Target, a ubiquitin-like protease family domain from Trametes: MALRATIQPVKLDSDSLYIYTLPRLSNTFHWALVHIDGNGVATRHHWAATTLDPQGPEAYVEQALPHGPLSQVEKDHILAYFKISEYSPIDVTTLRRICASVFPKSYPTAQANRRADITGRAWVTHILEQLIGLERAQEIEELVKKHSTTCSNTFATDFLFQRPYEMQVYTL

Starting minibinder, 75 residues: MSDIDFKNLTVSELFRAFEDNPDLFDIALDSFDLVRKDPGVRERVDDVLKKNPGMSLWAAIFYVLFAIRMEREER

Folding the sequences together gives this model.
């Protein structure tokens, strides 16, 4: 018996930008970006705490996905992927500069950041603002929250009763 | 004092913590086995959600898992 759910594999498109979400024990989520270049090379970008300690720091973190987004799905409780349809492809170097610019100055601790609304959700939304504009970024934020809530409840139920979770891919 | 902020743990982080601690891993496996055999588990989860509006379904499930474990240890 395993503690992790069985998840059907998903295919993600080259030259695309996706959001994915992970469930938290609260009614919030962890947010991450997956950038896939024209050759199918995938990287994950997120604003993340480096420890479970709320007094620990947060930072922009990038991780290569050498086996593509599927290996991330197998390791995490990913609720869904959200393809950003109005995304004009940029290279990963340009994305890195944008990601680094969002919170150039933050508090020393994850707890203090949360109190100031310096969060992974806000981080992603600010990046989308730069890529596709404010109005669309705000709409996507609400759609991601809505779908992620439904997916989280489905995933929790499937996990509890040892049913395979059917990963969803949305185009927003 | 440095306390883990359980509300901000992802589910993945919680399961990794169980997997990285053999004692917690065994407890988690045994607890899920008990839950799956308990015909009232869904009602207990629903009751927890009713009494705690705003609690996630994941949190309610873990609360019930620990409650069932605690009841078993008391008897």
């Amino acid at each position: 018996m395993a503690l992790r759910a069985t998840i059907q594999p998903v295919k993600l498109d080259s030259d695309s930008l996706y959001i994915y979400t992970l469930p938290r024990l609260s009614n919030t989520f962890h947010w991450a970006l997956v950038h896939i270049d024209g050759n199918g090379v995938a990287t994950r970008h997120h604003w993340a705490a480096t420890t479970l300690d709320p007094q620990g720091p947060e930072a922009y973190v990038e991780q290569a996905l050498p086996h593509g987004p599927l290996s991330q799905v197998e390791k995490d409780h990913i609720l869904a992927y959200f393809k950003i349809s109005e995304y004009s492809p940029i290279d990963v170097t340009t994305l890195r500069r944008i990601c680094a610019s969002v919170f150039p100055k933050s508090y020393p601790t994850a707890q203090a950041n949360r109190r100031a609304d310096i969060t992974g959700r806000a981080w992603v939304t600010h990046i989308l603002e730069q890529l596709i504009g404010l109005e669309r970024a705000q709409e996507i934020e609400e759609l991601v929250k809505k779908h992620s809530t439904t997916c989280s409840n489905t995933f929790a139920t499937d996990f509890l009763f040892q049913r395979p979770y059917e990963m969803q891919v949305y185009t927003l | 004092m440095s306390d883990i902020d359980f509300k901000n743990l992802t589910v993945s982080e919680l399961f990794r913590a169980f997997e990285d601690n053999p004692d917690l891993f065994d407890i988690a496996l045994d607890s899920f086995d008990l839950v799956r055999k308990d015909p009232g588990v869904r009602e207990r989860v629903d009751d927890v959600l009713k009494k705690n509006p705003g609690m996630s379904l994941w949190a309610a499930i873990f609360y019930v898992l620990f409650a069932i474990r605690m009841e078993r240890e008391e008897r």

The target's site centres on P23 and the R24–N27 loop, together with a helical stretch from S152 to F161. Other parts include L3, P54, V73, H77 and R114.

All structures and binding effects here are computational predictions, not laboratory measurements. Mutations are always in the binder, and each design is built from and compared with the template, the best design so far.

Q: E19 forms a salt bridge with target R4, F25 contacts target L3, and F18 has no steady partner. Assume F18R/E19D/F25V is introduced. Is binding predicted to drop?

A: Yes, it is predicted to drop. None of the new residues holds a steady contact. The shorter aspartate and valine probably cannot reach the old partners.

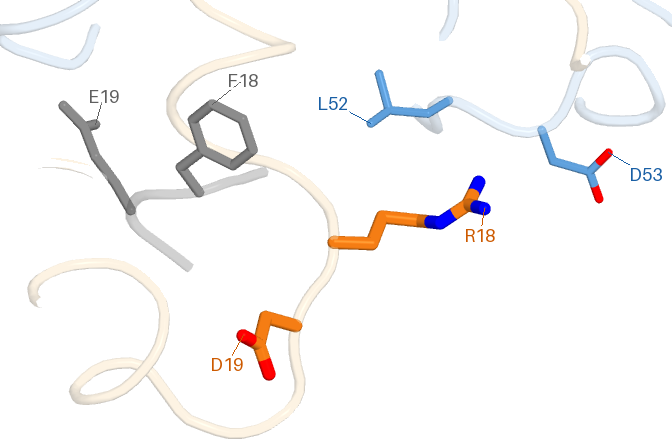
F18R/E19D near target L52 and D53, with the old binder overlaid on the new pose: old side chains gray, new ones orange, target residues blue. The close-ups each come from a single predicted structure, whose polar contacts are dashed; some don't hold up in repeat predictions, and the text doesn't count them.

Q: L14 rests against target L25, which A59 only grazes. Does L14I/A59G hold the target more tightly?

A: Seemingly yes, by prediction, and it becomes the template. Both positions keep their contacts, while binder K7 gains a backbone hydrogen bond to target L25. The loop may settle better, but W58 loses its bonds to target S152, so the contacts give no clear explanation.

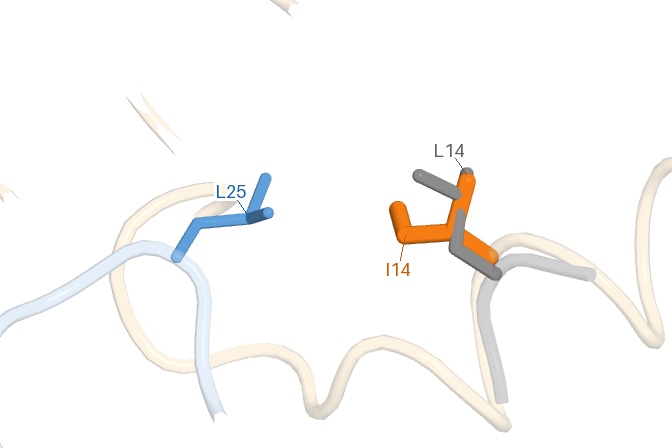
L14I beside target L25.

Q: L9 bonds to target L25's backbone and touches target P54, F32 meets target F159, and S56 hydrogen-bonds to the backbone of target R24 and L25. Is L9A/F32Y/S56H better, worse or the same?

A: Far worse, in the prediction. A9 loses its backbone bond, Y32 has no steady contact, and H56 bonds to target N27 and N153 instead. Binder K7's backbone pairing also goes, suggesting a loosened hold on the target loop.

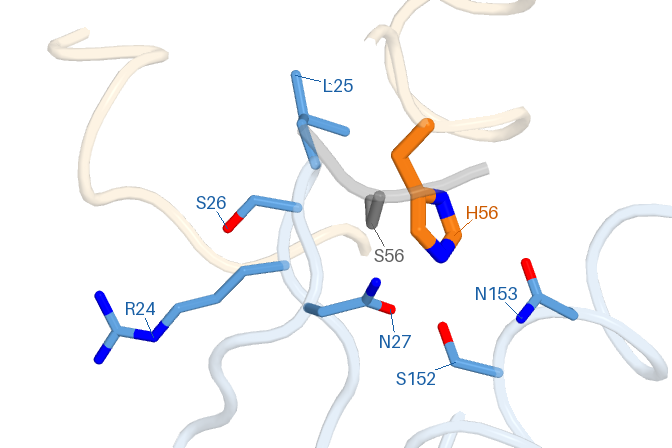
S56H with target R24–N27, S152 and N153.

Q: L29 grazes target M1, G59 grazes target L25, and S56 bonds to the target loop. Is L29M/S56A/G59L favourable?

A: No, it is predicted to be strongly unfavourable. M29 and L59 make fuller contact with those partners, but A56 merely leans on target S26 and N27. Losing the serine hydroxyl may outweigh the added packing.

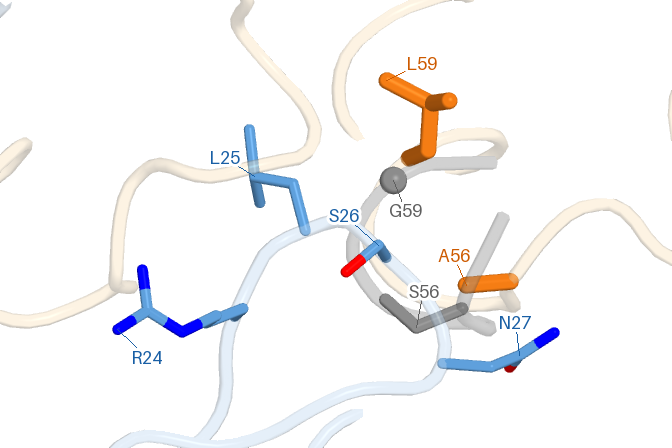
S56A/G59L with target R24–N27.

Q: I61 lies against target A156 and L160, while M70 has no steady contact. Does I61L/M70E bind more tightly than the template?

A: No, predicted binding is essentially unchanged, and the template stays. L61 only brushes those residues and E70 finds no partner. Close packing at 61 may be dispensable.

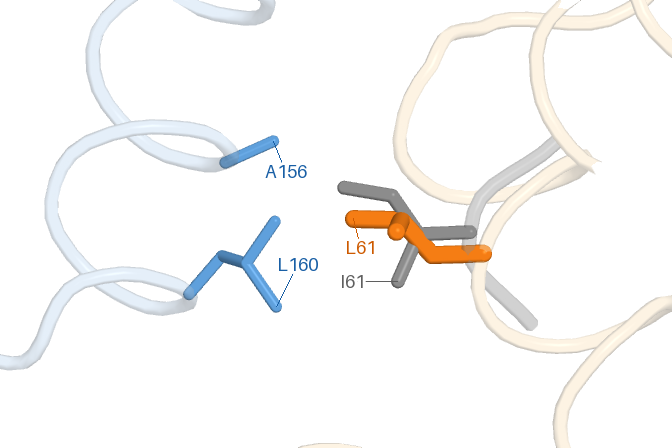
I61L with target A156 and L160.

Q: V11 bonds to target P23's backbone and touches target H77, F15 contacts target L3, H77 and F159, and S56 bonds to the target loop. With V11A/F15V/S56G, is binding predicted to drop?

A: Yes, sharply. The modelled pose changes, A11 loses steady contact, and V15 and G56 merely skim the target loop. Removing nonpolar bulk and a hydroxyl together probably leaves too little to position the binder.

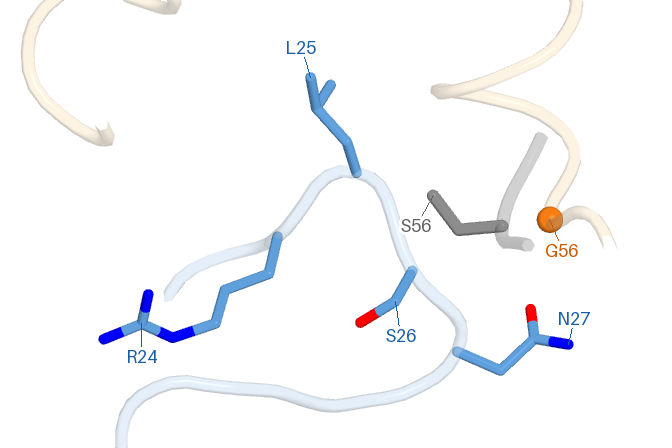
S56G with target R24–N27.

Q: E13 touches target P54, and I61 meets target A156 and L160. Does E13L/I61L grip more tightly?

A: Seemingly not; its predicted grip loosens. In a different pose, L13 has no steady contact and L61 meets target F159. Since I61L was tolerated earlier, suspicion falls on E13L or the combination.

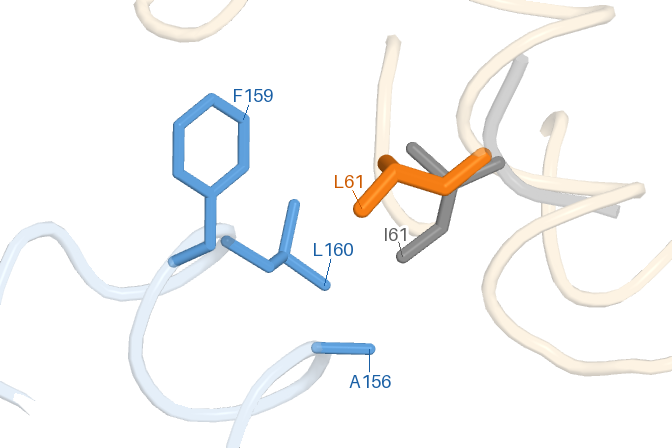
I61L with target A156, F159 and L160.

Q: K7 pairs with the backbone of target L25 and S26, and W58 nestles against target P23, F155, A156 and F159. How does K7S/W58F compare with the template?

A: It is predicted to be worse. S7 bonds to target R114 but loses the backbone-to-backbone pairing, and F58 no longer reaches target P23. The smaller ring may underfill this nonpolar pocket.

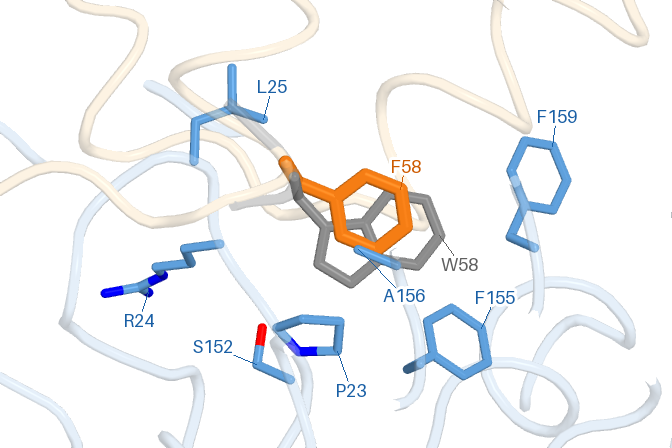
W58F with target P23–L25, S152, F155, A156 and F159.

Q: V11 contacts target P23 and H77, S12 touches target V73 and H77, and W58 occupies its pocket. Could V11M/S12A/W58Y be favourable?

A: No, the prediction is far worse. No reliable pose emerges, so new contacts cannot be read. A longer residue at 11 or a hydroxyl in the nonpolar pocket might fit poorly.

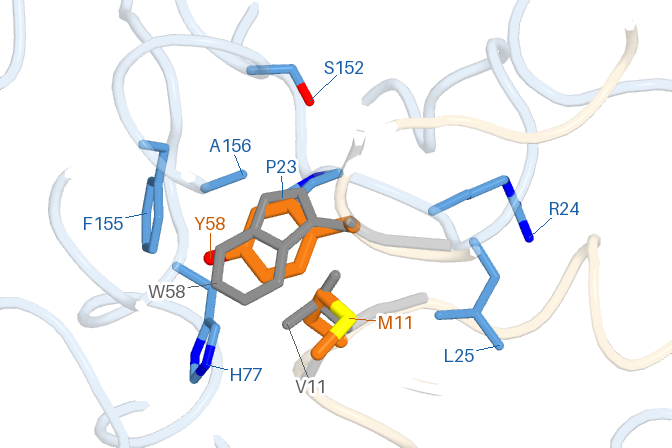
W58Y/V11M with target P23–L25, H77, S152, F155 and A156.

Q: L57 sits against target N153 and A156, and F62 against target L25. Does L57Y/F62Y bind more tightly?

A: No, predicted binding is weaker. Both tyrosines keep those partners, and Y57 adds target T157 and a backbone bond to target N153. The contacts leave the loss unexplained, though burying hydroxyls can be costly.

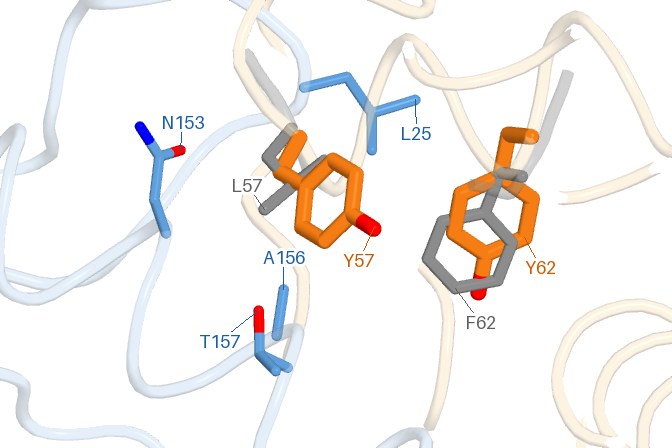
L57Y/F62Y with target L25, N153, A156 and T157.

Q: N8 bonds to target R24 and S26, L9 pairs with target L25, and F15 contacts target L3, H77 and F159. Assume N8Y/L9I/F15V is introduced. Does predicted binding fall?

A: No, it stays level, and the template is retained. Y8 and I9 keep their backbone bonds, while V15 trades target F159 for V73. Backbone bonding may matter more here than exact side chains.

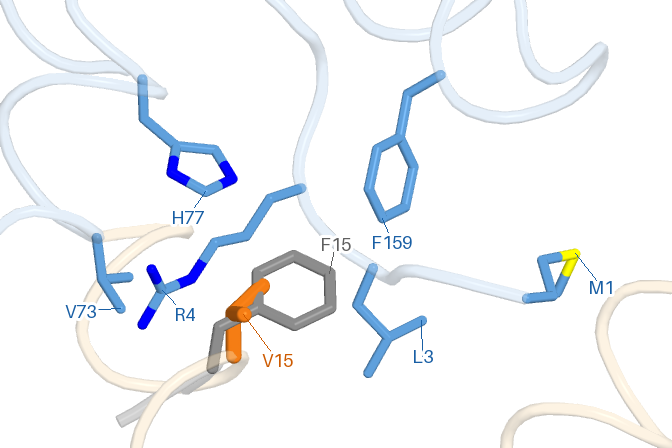
F15V with target L3, V73, H77 and F159.

Q: T10 touches target R24, V11 holds target P23 and H77, and L57 meets target N153 and A156. Does T10Y/V11I/L57Q hold on more tightly?

A: Seemingly not; the modelled grip weakens and the pose changes. Q57 keeps its partners, but Y10 and I11 lose theirs. Extra bulk at 10 and 11 may not fit.

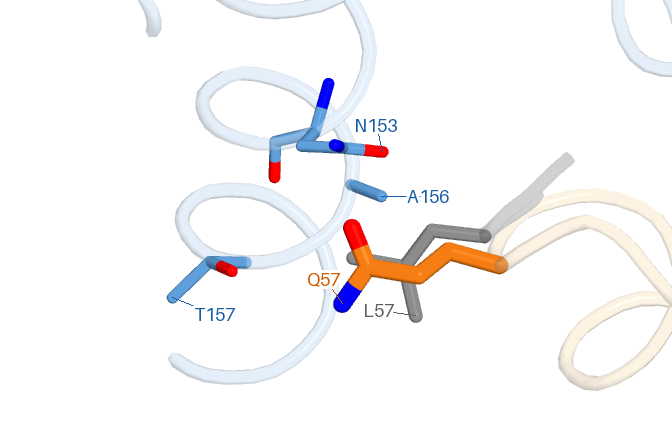
L57Q with target N153, A156 and T157.

Q: L9 and G54 pair with the backbone of target L25 and N27 respectively, and F62 contacts target L25. Is L9Y/G54Y/F62E better, worse or the same?

A: Worse, by prediction. Both backbone bonds survive, but E62 puts a charge against nonpolar target L25, and binder I14 loses contact with it. That mismatch is a plausible cause.

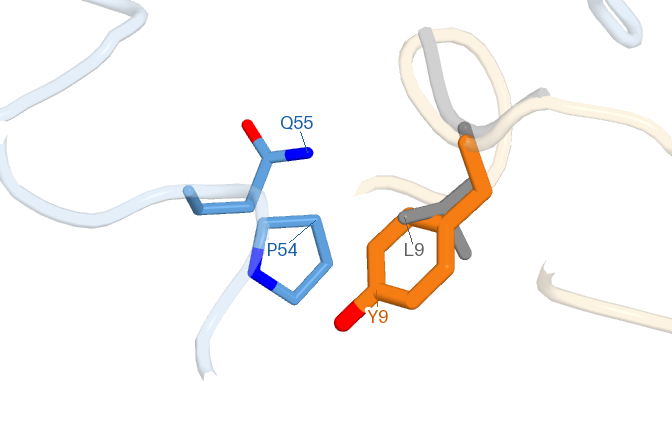
L9Y with target P54 and Q55.

Q: K7 pairs with target L25 and S26, while N8 bonds to target R24 and S26 and touches R114. Is K7Y/N8Y favourable?

A: It is predicted to be neutral, so the template stands. Y8 loses the bond to target S26, but both tyrosines preserve the backbone bonds, which probably explains the tolerance.

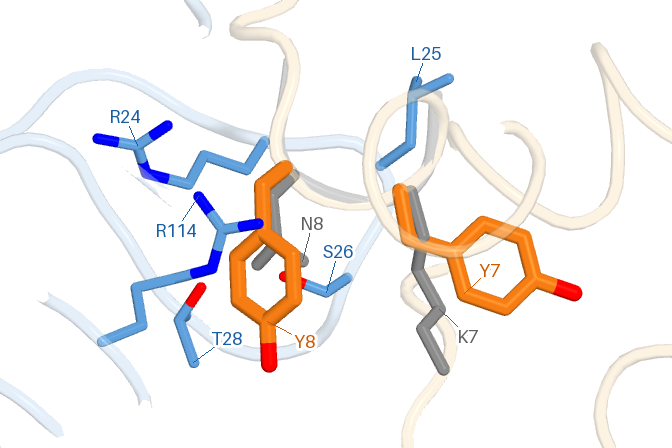
K7Y/N8Y with target R24–S26, T28 and R114.

Q: K7 pairs with the target loop, F15 contacts target L3, H77 and F159, and W58 spans target P23 to F159 in its pocket. Does K7S/F15Y/W58F bind more tightly?

A: No, predicted binding is far weaker. S7 loses the bond to target L25, F58 again misses target P23, and Y15 trades target F159 for R4. The drop exceeds that of K7S/W58F, suggesting that the added hydroxyl at 15 is unwelcome in this setting.

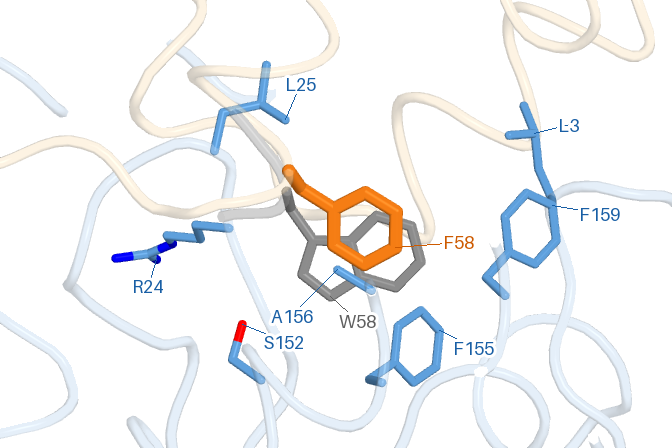
W58F with target L3, R24, L25, S152, F155, A156 and F159.

Q: I14 touches target L25, and F18 has no steady partner. With I14A/F18Q, is binding predicted to drop?

A: No, it is predicted to stay level, and the template remains. A14 still reaches target L25, and binder L9 now leans on it too, perhaps compensating for the lost bulk. Q18 makes no steady contact.

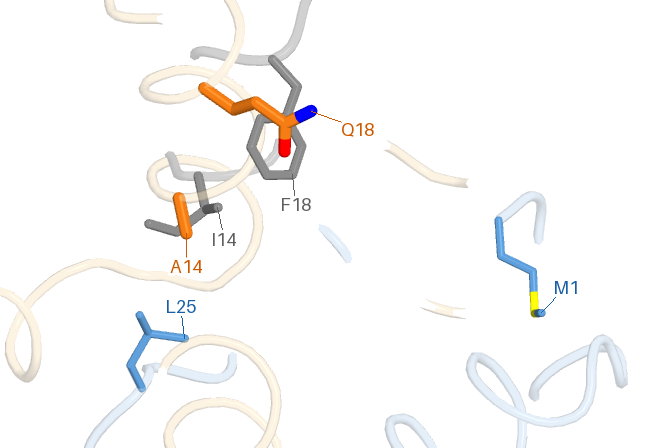
I14A/F18Q with target M1 and L25.

Q: S12 touches target V73 and H77, V35 grazes target L160, and I27 has no steady contact. Does S12A/I27W/V35I hold the target more tightly?

A: Seemingly yes; predicted binding improves and the mutations are kept. A12 adds target E74, I35 settles against target L160, and W27 finds no steady partner. Alanine's helix preference and isoleucine's extra reach may help, but neither is tested alone.

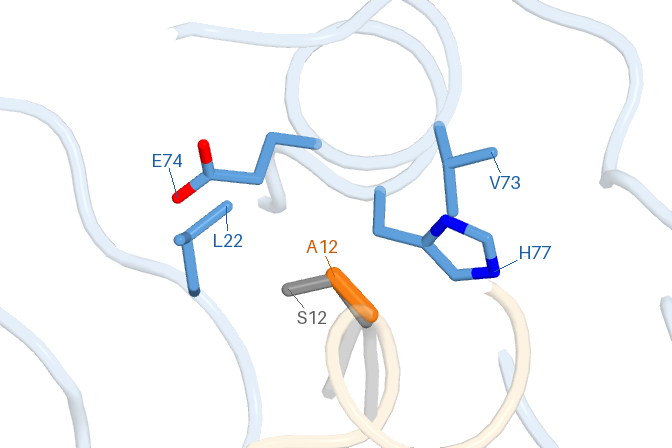
S12A with target L22, V73, E74 and H77.

The best design overall carries S12A/L14I/I27W/V35I/A59G and is predicted to bind better than the start, with a confidently modelled interface: MSDIDFKNLTVAEIFRAFEDNPDLFDWALDSFDLIRKDPGVRERVDDVLKKNPGMSLWGAIFYVLFAIRMEREER

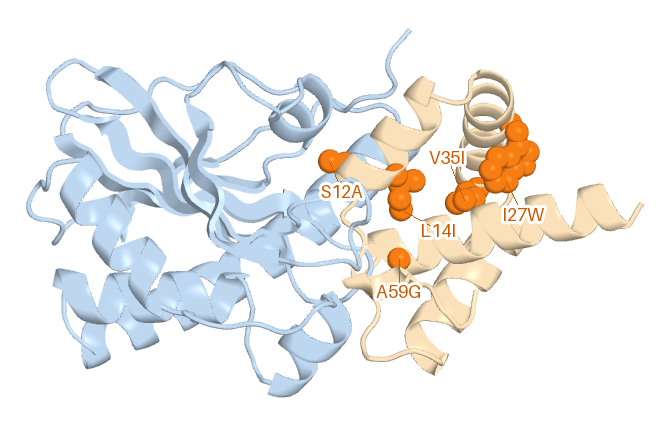
The final complex, target pale blue and binder pale orange, with changed side chains as orange spheres.

The predictions favour a binder that hydrogen-bonds along the backbone of target P23–N27, through binder positions 7–9, V11 and the small hydroxyl side chain of S56. Side chains at 7–9 can vary, but most of that bonding should survive. They also favour nonpolar cover for the target's helices: W58 against target P23, F155, A156 and F159, L57 beside target A156, F32 on target F159, I35 on target L160, and compact V11 and A12 near target H77. Target L25 appears to prefer nonpolar neighbours such as binder I14 and F62.

Because mutations come in groups, blame is provisional. Still, every design that replaces binder V11, S56, L57, W58 or F62 is predicted to bind worse, so the predictions favour keeping these residues and avoiding new hydroxyls or charges against the target's nonpolar patches.